Reshaping a minibinder against bacteriohemerythrin

The target is bacteriohemerythrin from Bacillota.

Target sequence: MIQWKESYRLGIEEIDEQHKKLFEIANRAYELLKNDFVTDKYDRIVDIIEELKDYAVYHFSFEEKYMASIKYRKLFSHKVIHDDFIAKINEVDLDNVDESQDEYLLGILDFVVQWIEQHILGTDRQYVS

Starting binder sequence: NNLSQAEIEAQIRRYALIVFAADRRGETDTSRAKAELTAALAGVEREKLIEGMDNVFDELSKRGGMSELAISVMTFAMRRVLAQQ

Modelled complex:
């Protein structure tokens, strides 16, 4: 279970809050996936993954506008990284019937959370230096 | 494709200036210029395209007058070029 850490803080209030919300949405999916007593959890997890994707699109747009406002030199390369991630999430098949849905969904969530963490710590930090 | 980095950046700059001029005139159609950019940069390595995008953006942002819309149009066009690599 992944939680927001103070080491993720960049110092830009709205961006930090949006990063926190990305982890909060992902954690809701993790918690639901672990609950064996929810009878419709897969549909609800799919909805949460779509919510996470939609929020990431909003957040990336906000972040790109911020980078433009400060004339961040690497705006275009940063936006390419955002676009590649969204494209990868959009390739995810949520109708997979040939695997355990728990293991498949866990793999998706792990990928997303690891990507978000590495992006904040490595790439996002560059525009606040 | 054997374009030098300077030639890559010249192509990106040419398109960027067309987009900025269109934006100032309230025109929305840059499709011919976009097709020419895509053709000129076909087969260029992804890393060289990204470097060129950043360099041209850095150069033009120092001149001022870059609207969010013009930046978005340029970024979308360059994403299409990158996707064809």
């Amino acid at each position: 279970m992944i939680q927001w850490k103070e080491s993720y803080r960049l110092g830009i209030e709205e961006i930090d809050e949006q990063h926190k919300k990305l982890f909060e949405i992902a954690n809701r999916a993790y918690e639901l996936l672990k609950n064996d007593f929810v009878t419709d959890k897969y549909d609800r997890i799919v909805d949460i993954i779509e919510e996470l994707k939609d929020y990431a699109v909003y957040h990336f747009s906000f972040e790109e506008k911020y980078m433009a406002s400060i004339k961040y030199r690497k705006l275009f390369s940063h936006k390419v990284i955002h676009d590649d991630f969204i494209a990868k999430i959009n390739e995810v098949d949520l109708d997979n019937v040939d695997e355990s849905q728990d293991e498949y969904l866990l793999g998706i969530l792990d990928f997303v959370v690891q990507w978000i963490e590495q992006h904040i710590l490595g790439t996002d930090r560059q525009y606040v230096s | 494709n054997n374009l030098s980095q300077a030639e890559i950046e010249a192509q990106i700059r040419r398109y960027a200036l067309i987009v900025f001029a269109a934006d100032r005139r309230g025109e929305t159609d840059t499709s011919r210029a976009k097709a020419e950019l895509t053709a000129a940069l076909a087969g260029v390595e992804r890393e060289k395209l990204i470097e060129g995008m950043d360099n041209v953006f850095d150069e033009l942002s120092k001149r001022g007058g870059m609207s969010e819309l013009a930046i978005s149009v340029m970024t979308f066009a360059m994403r299409r070029v990158l996707a064809q690599q």

Nothing here is measured; every structure and every outcome is a computed prediction.

Round 1. What binding outcome is expected from the binder substitution p.Ala39Arg, with the starting design as the reference?

Prediction: Likely improved. Position 39 lies in the binder's second helix, where neither alanine nor arginine keeps a lasting contact with the target, so the contacts do not explain the gain. The Arg39 design becomes the reference, the best design so far and the base for the next substitution.

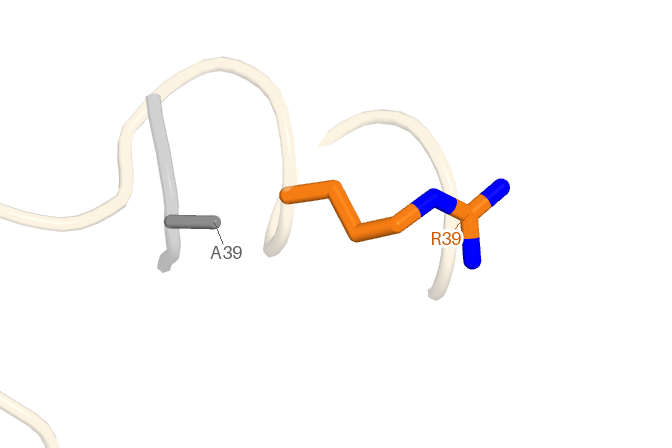
The p.Ala39Arg site, with the old side chain gray and the new one orange; target residues, blue in close-ups, are too distant to appear here. Each close-up shows one of several predicted models, with close polar atoms joined by dashes; the text follows the consensus of the predictions, so the two can differ.

Round 2. Briefly, what does p.Glu9Asp do to binding?

Prediction: Impairs it. This first-helix side chain becomes shorter but stays negative. Neither version settles against the target, which leaves the loss unexplained. Glu9 stays.

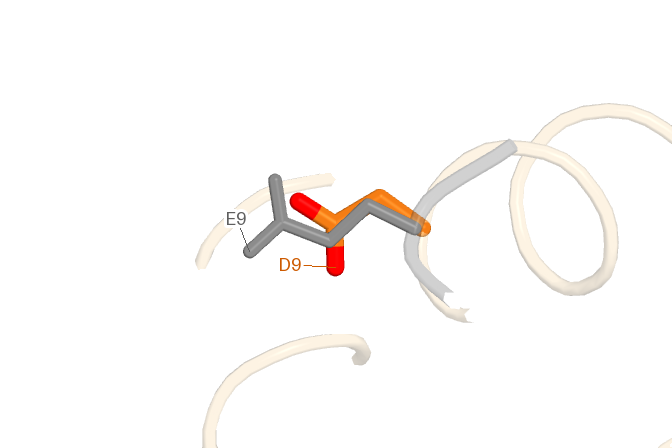
The p.Glu9Asp site, with no target residue near enough to draw.

Round 3. How would you characterise the joint effect of p.Met53Ile and p.Glu68Ile?

Prediction: Strongly unfavourable. In the reference, Met53 in the binder's third helix rests against target Phe76, while Glu68 in the fourth helix grazes target Lys65 and Ser69. The variant cannot be placed reliably on the target, so its contacts are unknown. Branched isoleucine may fit less well than flexible methionine, or the lost charge at 68 may matter. The pair cannot tell us which, and both are dropped.

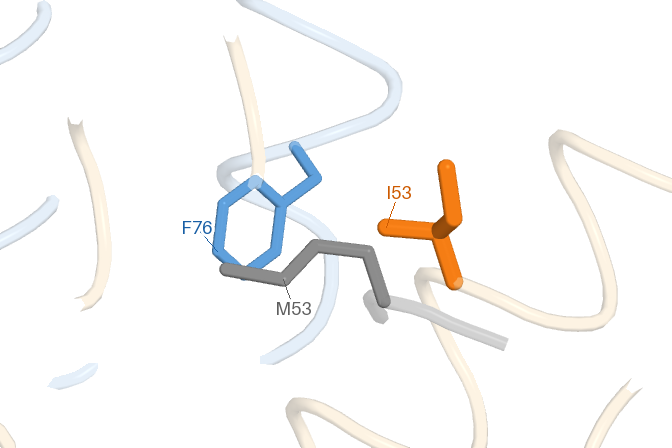
The p.Met53Ile substitution beside target Phe76.

Round 4. Will p.Ser31Asp let the binder engage the target more strongly?

Prediction: No, less strongly. The substitution adds a negative charge to the second helix, but neither residue has a consistent partner on the target, and the interface offers no explanation. Ser31 is kept.

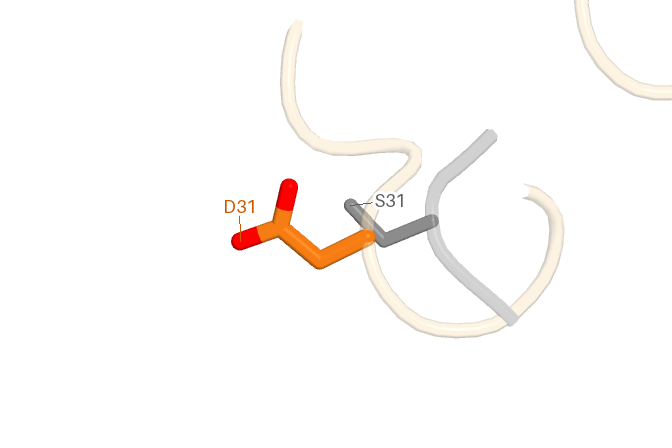
The p.Ser31Asp site, with no target residue in drawing range.

Round 5. Does the p.Phe57Ile variant hold onto the target as well as the reference does?

Prediction: No, it holds on far less well. From the third helix, binder Phe57 lies against target Lys71, Arg73 and Leu75, whereas isoleucine only brushes target Phe76. The broad, flat ring probably covers a surface that the smaller, branched side chain cannot span. Phe57 stays.

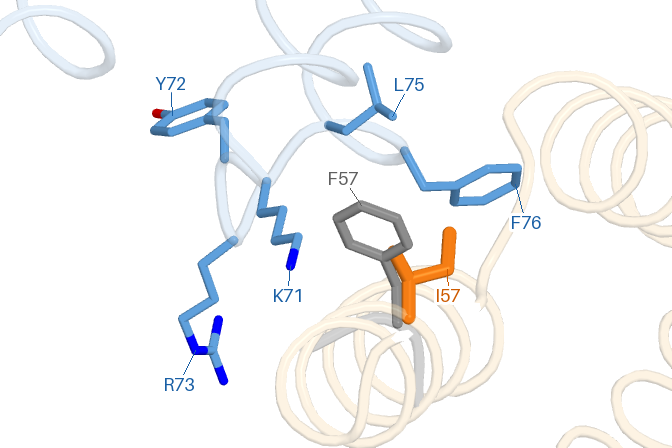
The p.Phe57Ile substitution among target Lys71, Tyr72, Arg73, Leu75 and Phe76.

Round 6. Does p.Met53Arg enhance binding to the target?

Prediction: No, it greatly reduces binding. Binder Met53 sits against target Phe76, and with arginine in its place no trustworthy bound arrangement emerges. A long, positively charged side chain may be hard to accommodate beside that hydrophobic ring, though there are no new contacts to check this against. Met53 is retained.

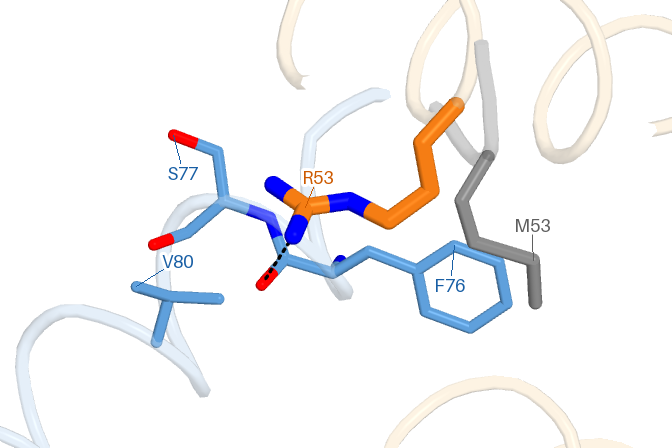
The p.Met53Arg substitution near target Phe76, Ser77 and Val80.

Round 7. What binding outcome is expected from p.Glu68Arg?

Prediction: Likely impaired relative to the reference. Binder Glu68 skims target Lys65 and Ser69, and arginine keeps only a faint contact with the lysine. Reversing the charge may turn a mild attraction into a repulsion. The reference is unchanged.

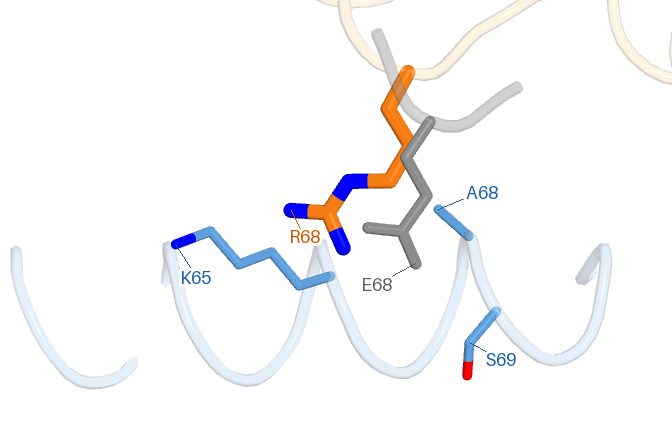
The p.Glu68Arg substitution near target Lys65, Ala68 and Ser69.

Round 8. In short, what does p.Glu68Gln do to binding?

Prediction: Impairs it. Glutamine is about the size of glutamate but neutral, and it lightly touches target Lys65 and Ala68 instead of Lys65 and Ser69. Since removing and reversing the charge both set the design back, a negative charge near target Lys65 seems useful even without close packing. Glu68 stays.

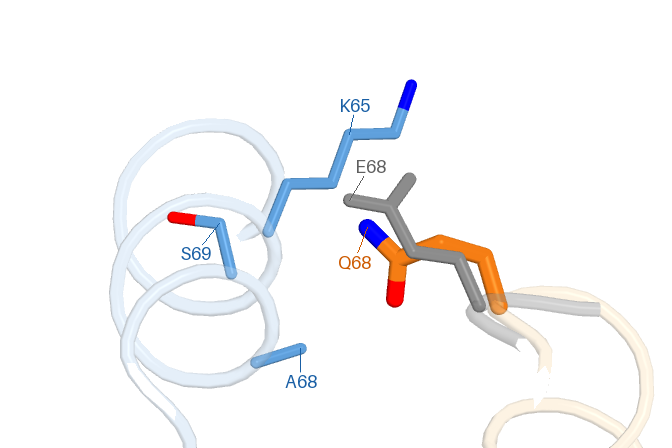
The p.Glu68Gln substitution near target Lys65, Ala68 and Ser69.

Round 9. How would you characterise the effect of p.Asp58Glu?

Prediction: Unfavourable, as binding suffers. Asp58, in the binder's third helix, lies against target Arg73 and forms a salt bridge with it. Glutamate keeps the contact without the bridge, and binder Arg79 stops packing against target Lys79. The charge is the same, so the extra length may be what fits poorly. The substitution is set aside.

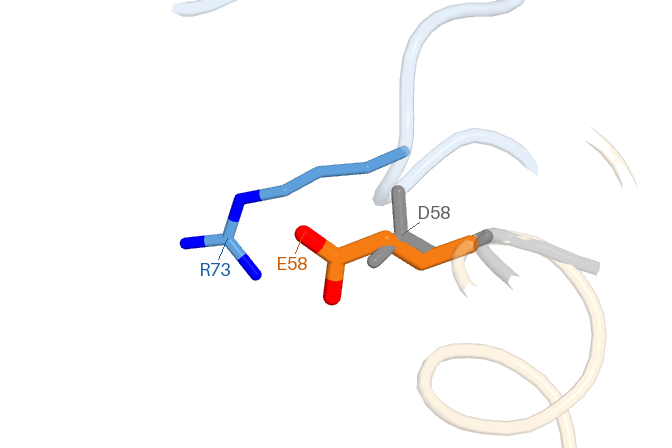
The p.Asp58Glu substitution beside target Arg73.

Round 10. Will p.Asp58Ser together with p.Leu82Met let the binder engage the target more strongly?

Prediction: Yes, much more strongly. Binder Ser58 gives up the salt bridge and only just reaches target Arg73. In the fourth helix, Met82 lies against target Val80, whereas Leu82 meets target Phe76.

Elsewhere, binder Asp54 gains a hydrogen bond to the backbone of target Leu75 and contact with target Phe76, and binder Ile71 meets target Leu75. Packing is lost between binder Thr75 and target Phe76, and between binder Arg79 and target Lys79. The helices may be seating better overall, but this round cannot credit either substitution alone. Both join Arg39 in the new reference.

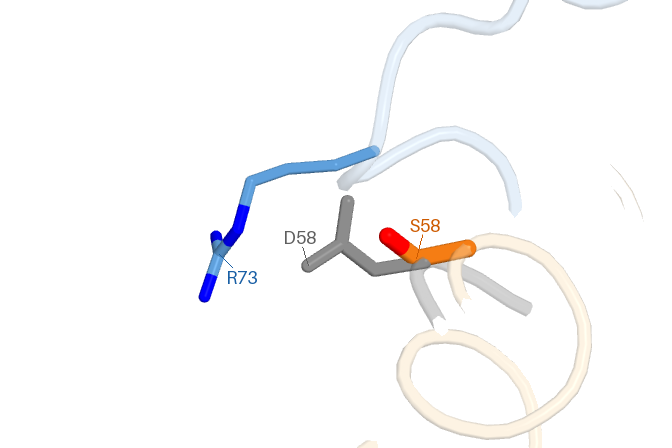
The p.Asp58Ser substitution beside target Arg73.

Round 11. Does the p.Arg79Val variant hold onto the target as well as this reference?

Prediction: No, it holds on much less well. Arg79, in the binder's fourth helix, forms a salt bridge with target Asp83, although it sits near the like charge of target Lys79. Valine instead contacts target Phe76, as binder Thr75 and Met82 now do, while binder Asp54 and Phe57 lose their packing on that ring. Asp54 also loses its hydrogen bond to target Leu75. The new hydrophobic contacts apparently cannot repay these losses and the missing bridge. Arg79 stays.

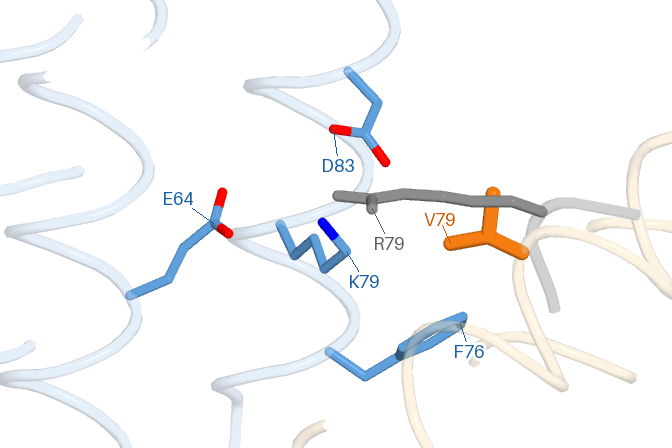
The p.Arg79Val substitution among target Glu64, Phe76, Lys79 and Asp83.

Round 12. Does p.Asp54Tyr enhance binding?

Prediction: No, it sharply reduces binding. From the third helix, binder Asp54 hydrogen bonds to the backbone of target Leu75, Phe76 and Ser77 and to the Ser77 side chain. These residues begin a target helix, where exposed backbone NH groups typically welcome a small, negative side chain.

Tyrosine bonds to the backbone of target Tyr72 and Leu75, and the binder shifts. Binder Glu47 gains a salt bridge to target Arg73, but binder Arg46 loses its bridge to target Asp84, and binder Ile50 leaves target Ser77 and Val80. The bulky ring seems to displace a precisely fitted anchor. Asp54 is kept.

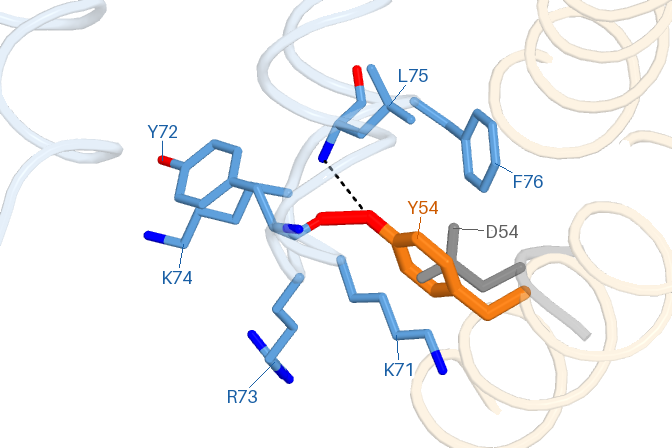
The p.Asp54Tyr substitution, with the old binder overlaid on the new pose, beside target Lys71 through Phe76.

Round 13. What binding outcome is expected from p.Ile50Glu combined with p.Ser61Thr?

Prediction: Likely impaired relative to the reference. Both sit in the binder's third helix. Ile50 contacts target Ser77 and Val80, while glutamate keeps only Val80, and position 61 meets target Lys71 either way. Binder Met78 gains contact with target Lys79, and binder Ile71 loses target Leu75. A charge against hydrophobic Val80 is a plausible cost, but threonine's share is unknown. Neither is carried forward.

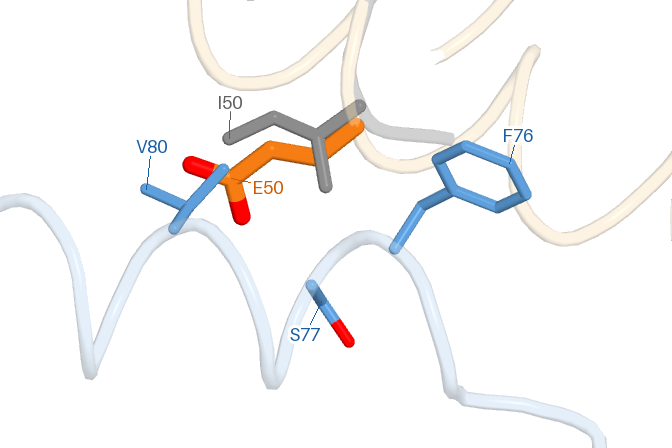
The p.Ile50Glu substitution near target Phe76, Ser77 and Val80.

Round 14. Briefly, what do p.Asp54Glu and p.Phe57Leu together do to binding?

Prediction: They impair it severely. Binder Glu54 keeps the hydrogen bonds to target Ser77 but loses those to the backbone of target Leu75 and Phe76. Binder Leu57 meets target Arg73 and Phe76, where phenylalanine covers Lys71, Leu75 and Phe76. An overlong acid, a missing ring or both could be responsible. The reference stands.

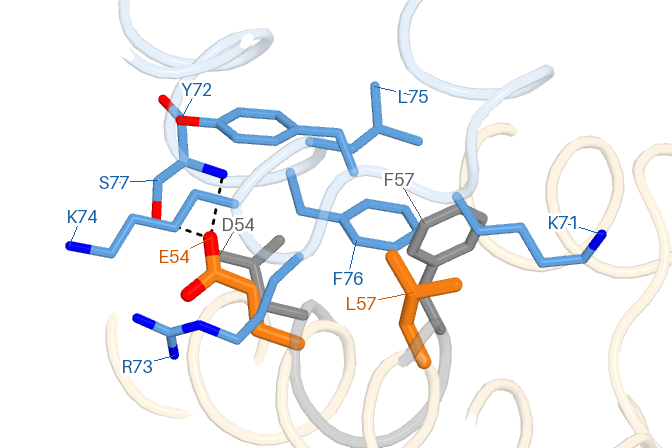
The p.Asp54Glu and p.Phe57Leu substitutions beside target Lys71 through Ser77.

Round 15. How would you characterise the effect of p.Ile50Ala?

Prediction: Neutral, with binding about the same. Alanine merely brushes target Phe76, Ser77 and Val80, where isoleucine packs against the latter two. New packing of binder Asp54 on target Ser77 and binder Arg79 on target Asp83 may compensate. Bulk at position 50 appears dispensable, but the reference keeps Ile50.

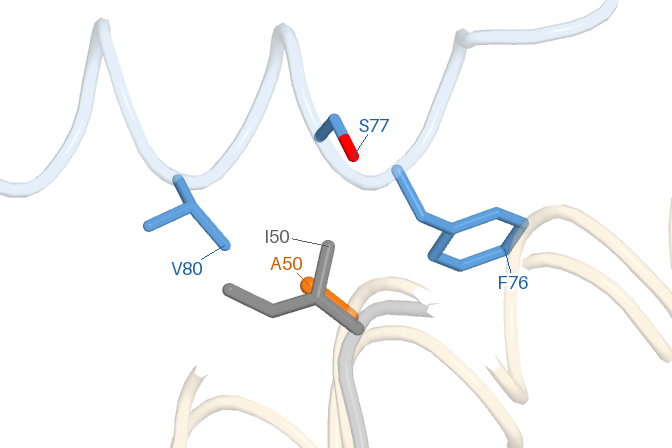
The p.Ile50Ala substitution near target Phe76, Ser77 and Val80.

Round 16. Will p.Phe57Tyr with p.Ala70Val let the binder engage the target more strongly?

Prediction: No, about as strongly. Binder Tyr57 preserves the ring's contacts with target Lys71, Leu75 and Phe76 and adds Arg73. Position 70, in the binder's fourth helix, has no persistent target partner in either form. Set beside the isoleucine and leucine variants, this suggests that position 57 suits an aromatic ring. Neither substitution is adopted.

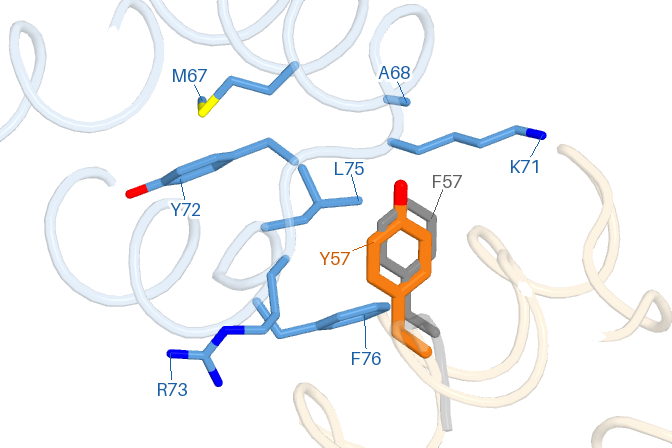
The p.Phe57Tyr substitution among target residues including Lys71, Arg73, Leu75 and Phe76.

Round 17. Does a variant with p.Met53Asn and p.Thr75Trp hold onto the target as well as the reference?

Prediction: Yes, about as well. Binder Asn53 still meets target Phe76. In the fourth helix, Thr75 contacts only target Lys79, while tryptophan also spreads over target Phe76, Val80 and Asp83. Binder Met78, however, loses contact with Phe76 and Val80, so the large ring may be replacing packing more than adding it. The two substitutions could also offset each other. The reference is unchanged.

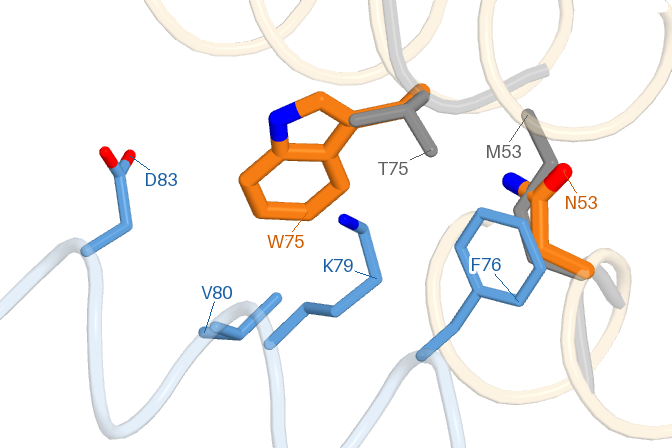
The p.Thr75Trp and p.Met53Asn substitutions near target Phe76, Lys79, Val80 and Asp83.

Round 18. Does p.Leu3Met enhance binding?

Prediction: No, binding is essentially unaltered. Position 3 lies in a loop near the binder's amino terminus, and neither hydrophobic side chain stays in contact with the target. Leu3 remains.

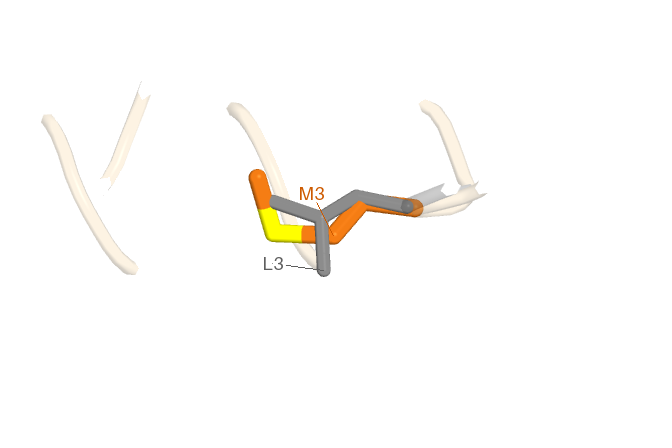
The p.Leu3Met site, with no target residue close enough to show.

Round 19. What binding outcome is expected from p.Met82Leu?

Prediction: Likely greatly impaired relative to the reference. Binder Met82 packs against target Val80, which leucine scarcely reaches. Binder Ile50 also loses Val80, and binder Asp54 loses its hydrogen bonds to the backbone of target Leu75 and Phe76. Because Ser58 remains, this reversal isolates methionine's importance in this background. Its longer, unbranched chain may allow a seating that also serves Asp54. Met82 stays.

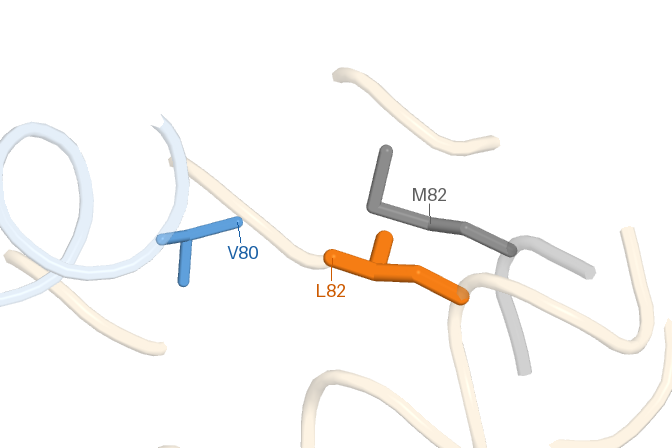
The p.Met82Leu substitution beside target Val80, with the old binder overlaid on the new pose.

The best design overall is the reference from round 10, carrying p.Ala39Arg, p.Asp58Ser and p.Leu82Met. It is predicted to bind far better than the start, and its interface is modelled with confidence.

Final binder sequence: NNLSQAEIEAQIRRYALIVFAADRRGETDTSRAKAELTRALAGVEREKLIEGMDNVFSELSKRGGMSELAISVMTFAMRRVMAQQ

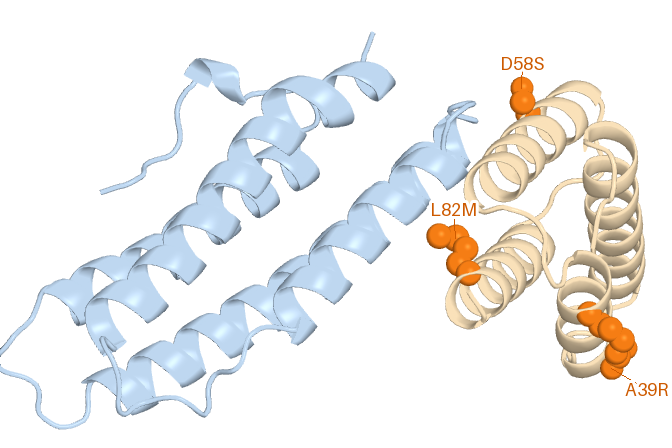
The whole final complex, with the target pale blue, the binder pale orange and the side chains that differ from the start as orange spheres.

What, then, does this target want? The predictions favour a binder whose third and fourth helices cover target Leu75, Phe76 and Val80, with polar anchors alongside. On the binder, that means a short aspartate at 54 for the exposed target backbone, an aromatic ring at 57, methionine at 82 reaching target Val80, and arginine at 79 pairing with target Asp83. Glutamate is preferred at 68, near target Lys65. Binder Arg46 bridges to target Asp84, and binder Ile71, Met74 and Met78 line the hydrophobic patch, though none of these four is varied.

The predictions tolerate alanine at binder position 50 and Asn53 paired with Trp75, and they support Ser58 in the company of Met82. They disfavour tyrosine at 54, isoleucine at 57, the Glu54 and Leu57 pair, arginine at 53, glutamate at 58, valine at 79 and leucine at 82. Above all, they suggest keeping the hydrogen bonds of binder Asp54 intact, since every variant that loses some of them fares much worse, whatever contacts it gains.